The starting design is an antibody Fv modelled against the molybdopterin synthase sulfur carrier subunit from Thermoproteaceae. Every structure and every effect on binding described here is a computer prediction, not a measurement.

Target: MPRVKLAGVLVALAGGRDEVVLEGATVKEILSALSSISPKLYKRVVGEDGRPRADIYIAVNDVDIRLLSGLNTPVKKDDVVLLLAYIHPG

Starting design: VH: QVQLVQSGAEVKKPGSSVKVSCKASGGSFRSAVISWVRQAPGQGLEYLGYIAVYYGHTRYNQKFKGRVTITADKSTSTAYMELSSLRSEDTAVYYCARLRTSYIPDGGLAYWGQGTMVTVSS VL: DVVMTQSPLSLPVTLGQPASISCRSSQSLGDGFGGNSLYWFQQRPGQSPRRLIYKASNRDSGVPDRFSGSGSGTDFTLKISRVEAEDVGVYYCMQDLEAPWTFGQGTKLEIK

Residues are numbered sequentially along each chain. Heavy Val33 rests on target Val63, while heavy Tyr50 and light Trp101 meet target Leu67, and heavy Tyr55 and His57 cover target Leu68. Target Asp79 forms a salt bridge with heavy Arg30 and hydrogen bonds with heavy Tyr54 and Tyr55. Light Phe33 nestles among target Asp55, Ile56, Tyr57, Arg66 and Tyr86. This design is the first baseline, and each candidate is built on the best design so far.

## Candidate 1

What does heavy Arg30Tyr/Ser31Glu do in CDR-H1?

Prediction: Predicted affinity falls sharply, and the baseline stays. The candidate cannot be placed reliably, so its contacts are unknown. It removes the arginine that pairs with target Asp79 and puts an acid where serine grazes target Asn61, Asp62 and Val63. A more negative loop may suit this acidic surface poorly, though neither swap is tested alone.

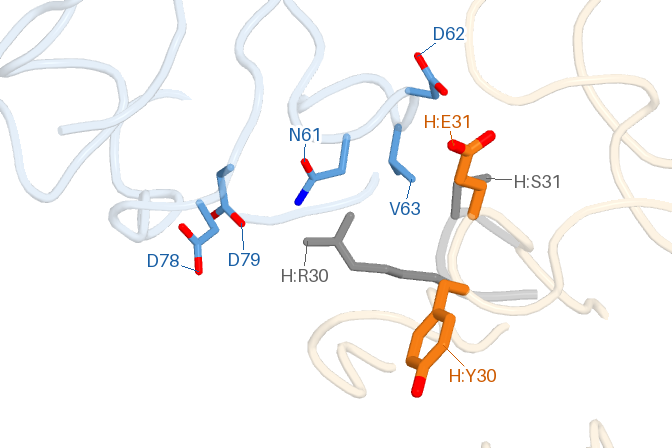
Heavy Arg30Tyr/Ser31Glu laid onto the baseline pose, with old side chains gray, new ones orange, and target Asn61, Asp62, Val63, Asp78 and Asp79 blue. Each close-up shows one of several predicted models, with close polar atoms joined by dashes; only those that persist from model to model count as bonds in the text.

## Candidate 2

How does heavy Val33Leu, also in CDR-H1, fare?

Prediction: The modelled interaction gets much weaker, so valine is kept. Valine lies against target Val63, whereas leucine yields no dependable pose. Both are hydrophobic, which suggests that the longer, differently branched side chain does not fit.

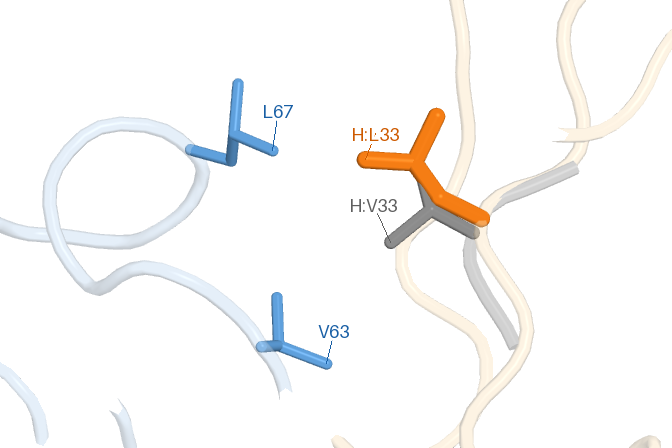
Heavy Val33Leu with target Val63 and Leu67.

## Candidate 3

What follows from heavy Val33Tyr/light Gly32Lys?

Prediction: Predicted affinity is far lower, and neither swap is retained. In the baseline, the valine meets target Val63, and the CDR-L1 glycine brushes target Ala54 and Asp55. The new pose is too uncertain to read. Crowding at heavy position 33 would agree with the leucine result, but the lysine may contribute too.

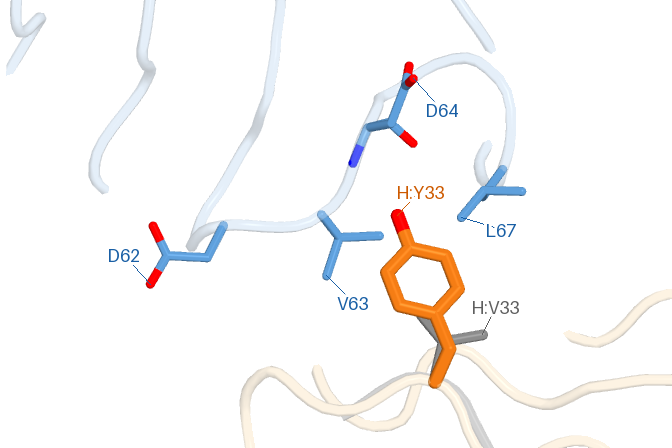
Heavy Val33Tyr laid onto the baseline pose beside target Asp62, Val63, Asp64 and Leu67.

## Candidate 4

What is the effect of heavy Ser102Gly in CDR-H3?

Prediction: Predicted affinity rises, and this becomes the baseline. Serine has no consistent contact with the target, while glycine just reaches target Asp62. So light a touch explains little. Glycine allows backbone angles that other residues resist, and may let the loop settle closer.

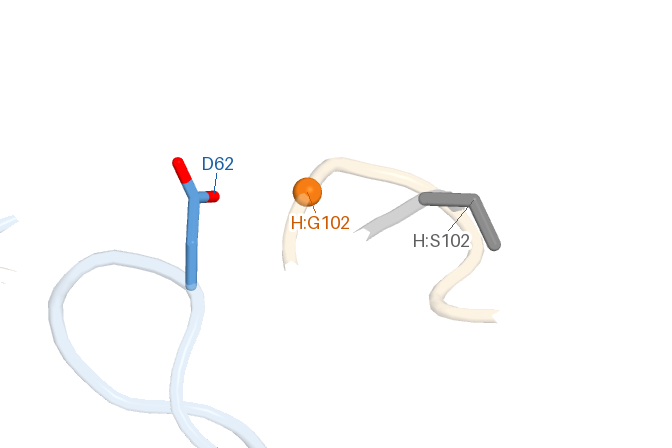
Heavy Ser102Gly with target Asp62.

## Candidate 5

How does the aromatic pair heavy Tyr50Phe/Tyr103Trp compare?

Prediction: The modelled interaction gets weaker, leaving the baseline in place. In CDR-H2, phenylalanine still meets target Leu67 but lacks the hydroxyl that bonds to its backbone. Light Trp101 also loses contact with that leucine. In CDR-H3, tryptophan covers target Ala7 and Leu82 just as tyrosine does. The losses around target Leu67 are the likelier cause, although the swaps are not separated.

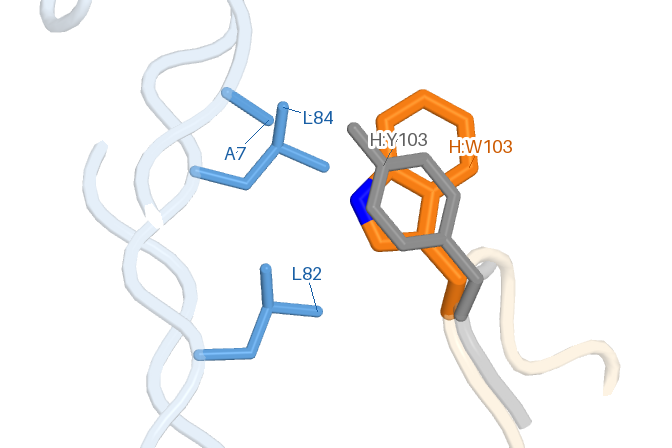
Heavy Tyr103Trp with target Ala7, Leu82 and Leu84.

## Candidate 6

What does light Ala99Met do in CDR-L3?

Prediction: Predicted affinity is essentially unchanged, and alanine stays. Neither residue holds a contact with the target, so the added hydrophobic surface apparently finds no partner.

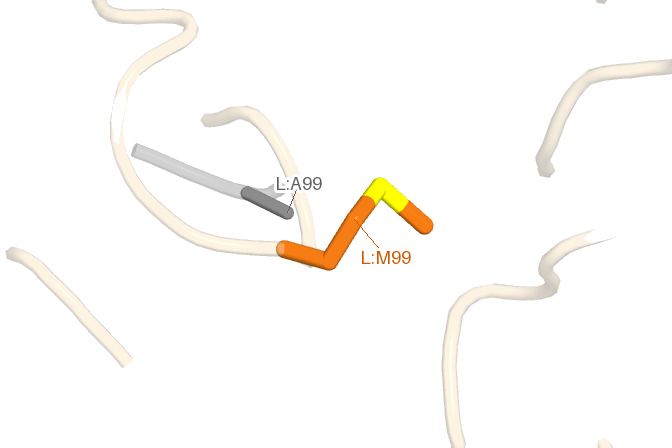
Light Ala99Met, with no target residue near enough to draw.

## Candidate 7

What happens with heavy Ser31His/Arg59Trp?

Prediction: Predicted affinity falls, and both swaps are dropped. Histidine leans on target Asn61, where serine only skims target Asn61 and Val63. In CDR-H2, arginine lightly touches target Arg66, but tryptophan finds no lasting contact. Replacing a flexible polar side chain with a bulky ring may cost more than histidine adds, though either swap could be responsible.

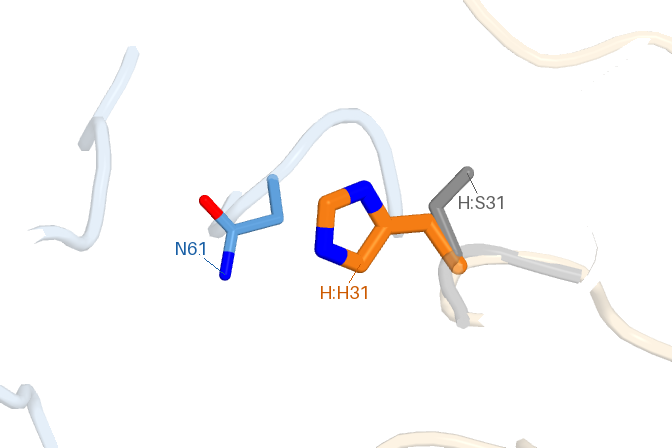
Heavy Ser31His with target Asn61.

## Candidate 8

How does light Gly32Ser fare in CDR-L1?

Prediction: The modelled interaction holds about level, so glycine remains. Serine sits against target Ala54, replacing glancing contacts with target Ala54 and Asp55. Elsewhere, target Asp79 loses its packing with heavy Tyr54 and its hydrogen bond with heavy Tyr55. The gain and the losses may cancel.

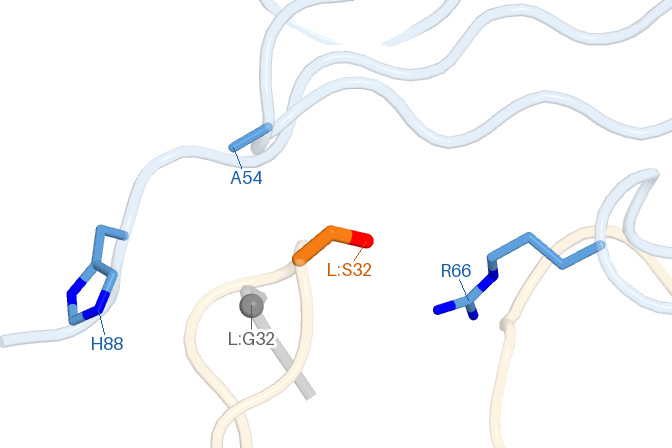
Light Gly32Ser with target Ala54, Arg66 and His88.

## Candidate 9

What comes of light Gly32Tyr/Phe33Trp?

Prediction: Predicted affinity is lower, and the baseline stands. Tyrosine lies against target Ala54 and Asp55. Tryptophan keeps most of phenylalanine's partners and gains a hydrogen bond from its backbone to target Tyr86, but loses target Arg66. The arginine contact may matter more than the additions, or the two large rings may crowd the loop.

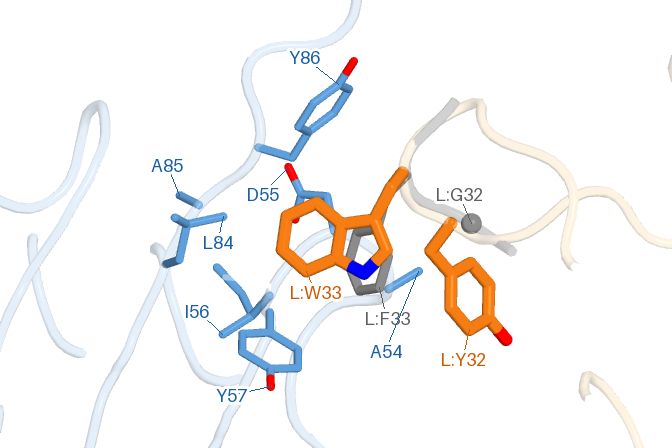
Light Gly32Tyr/Phe33Trp with target residues including Ala54, Asp55, Ile56, Tyr57 and Tyr86.

## Candidate 10

What does heavy Tyr50Ile/His57Val do in CDR-H2?

Prediction: The modelled interaction gets far weaker, and the pair is discarded. In the baseline, heavy Tyr50 and His57 lie against target Leu67 and Leu68 respectively, each also hydrogen bonding to its partner's backbone. No trustworthy pose emerges for the candidate. Isoleucine and valine side chains are shorter and cannot make those bonds, which plausibly explains the loss.

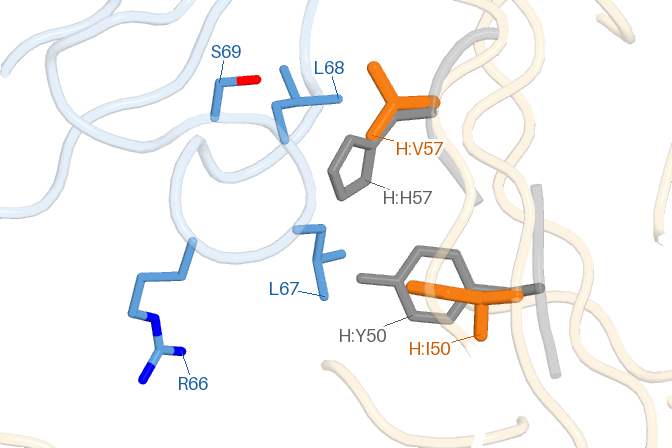
Heavy Tyr50Ile/His57Val with target Arg66, Leu67, Leu68 and Ser69.

## Candidate 11

What is the effect of light Ser37Ala in CDR-L1?

Prediction: Predicted affinity hardly moves, and serine is retained. Neither residue engages the target steadily, so the hydroxyl seems dispensable. Heavy Tyr103 loses its contact with target Leu82 at no evident cost.

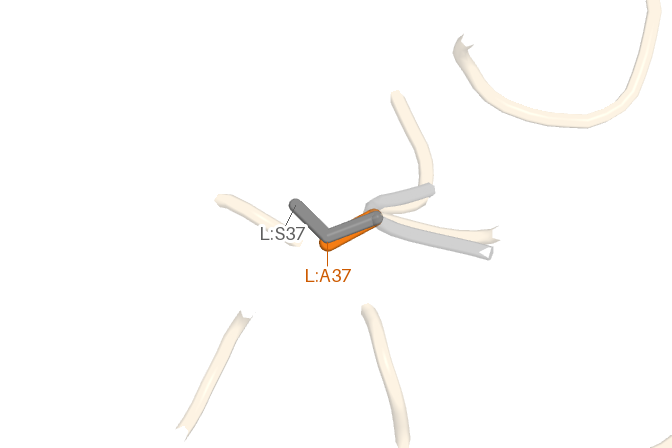
Light Ser37Ala, with no target residue close enough to show.

## Candidate 12

How does heavy Tyr55His/light Phe33Tyr compare?

Prediction: Predicted affinity is much higher, and both swaps enter the baseline. Heavy Tyr55 touches target Val60, Leu68, Thr73 and Pro74, bonding to Asp79 and the Pro74 backbone. The smaller histidine bonds instead to the backbone of target Val60 and fits against Val60, Val63 and Leu68.

Light Tyr33 keeps all of phenylalanine's packing and adds a hydrogen bond to target Arg66. Heavy Pro105 also gains contact with target Tyr86. Both new rings appear to combine a close fit with a well-placed polar group, but their shares of the gain cannot be separated.

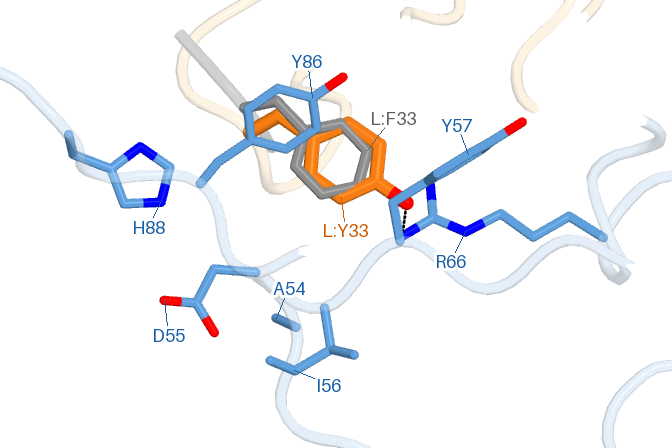
Light Phe33Tyr with target residues including Asp55, Ile56, Tyr57, Arg66 and Tyr86.

## Candidate 13

What follows from heavy Tyr54Phe in CDR-H2?

Prediction: Predicted affinity falls, so tyrosine stays. Tyrosine both touches and hydrogen bonds to target Asp79, whereas phenylalanine rests on target Asn61. The bond between light Tyr33 and target Arg66 disappears as well. Only a hydroxyl is removed, which suggests that its bond to the carboxylate helps hold the wider interface in position.

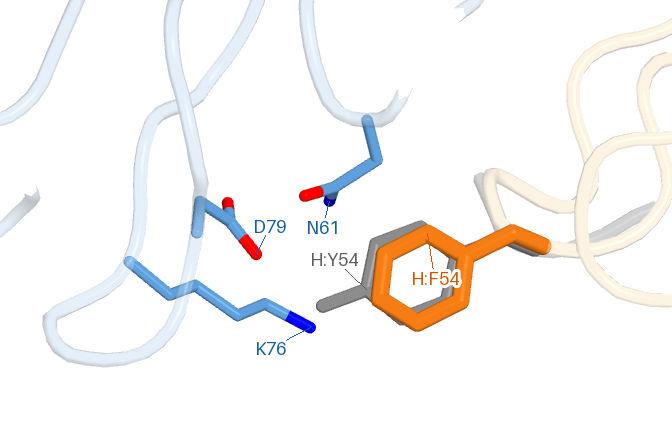
Heavy Tyr54Phe with target Asn61, Lys76 and Asp79.

## Candidate 14

What does heavy Tyr103Thr do in CDR-H3?

Prediction: The modelled interaction is about as strong as before, and the baseline is kept. Tyrosine spans Ala7 and Leu82 on the target's strands, while threonine reaches only Leu82. A large ring seems unnecessary here.

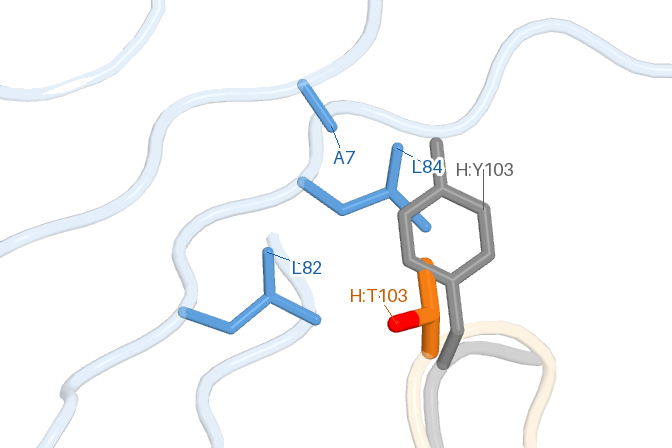
Heavy Tyr103Thr with target Ala7, Leu82 and Leu84.

## Candidate 15

How does heavy Ile104Glu fare in the same loop?

Prediction: Predicted affinity stays about the same, and the swap is not carried forward. Isoleucine has no stable target contact, and glutamate merely grazes target Tyr86. The position probably lies far enough outside the interface to tolerate a charge.

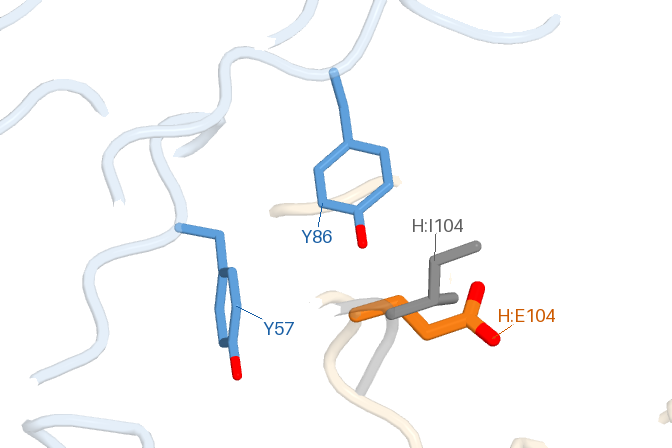
Heavy Ile104Glu with target Tyr57 and Tyr86.

## What the target wants

The best design is candidate 12, which carries heavy Tyr55His/Ser102Gly and light Phe33Tyr. Its predicted affinity is far higher than that of the starting design, and its interface is modelled with confidence.

Final design: VH: QVQLVQSGAEVKKPGSSVKVSCKASGGSFRSAVISWVRQAPGQGLEYLGYIAVYHGHTRYNQKFKGRVTITADKSTSTAYMELSSLRSEDTAVYYCARLRTGYIPDGGLAYWGQGTMVTVSS VL: DVVMTQSPLSLPVTLGQPASISCRSSQSLGDGYGGNSLYWFQQRPGQSPRRLIYKASNRDSGVPDRFSGSGSGTDFTLKISRVEAEDVGVYYCMQDLEAPWTFGQGTKLEIK

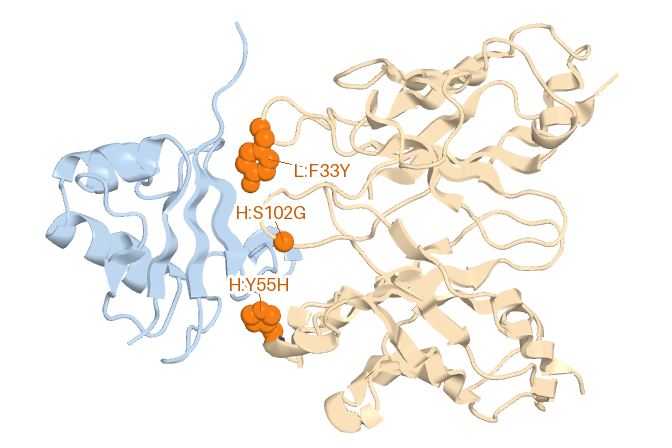
The final complex, with the target pale blue, the binder pale orange and the side chains that differ from the start as orange spheres.

The predictions favor rings that pack and hydrogen bond at once: heavy Tyr50 at target Leu67, heavy Tyr54 at target Asp79, heavy His55 at target Val60, and light Tyr33 at target Arg66. Around them, compact heavy Val33 meets target Val63, light Trp101 and heavy His57 cover target Leu67 and Leu68, and heavy Pro105 lies against target Tyr57 and Tyr86. Glycine is favored at heavy position 102, where its backbone bonds to target Tyr57 and Asp62 in the final model.

The predictions argue against enlarging heavy Val33 or removing the hydroxyl of heavy Tyr54. On the less certain evidence of paired swaps, they also disfavor nonpolar replacements at heavy positions 50 and 57, a more negative CDR-H1, and the bulkier pairs heavy Ser31His/Arg59Trp and light Gly32Tyr/Phe33Trp. The single swaps at light positions 32, 37 and 99 and heavy positions 103 and 104 leave predicted affinity about level, so there is some freedom at those sites.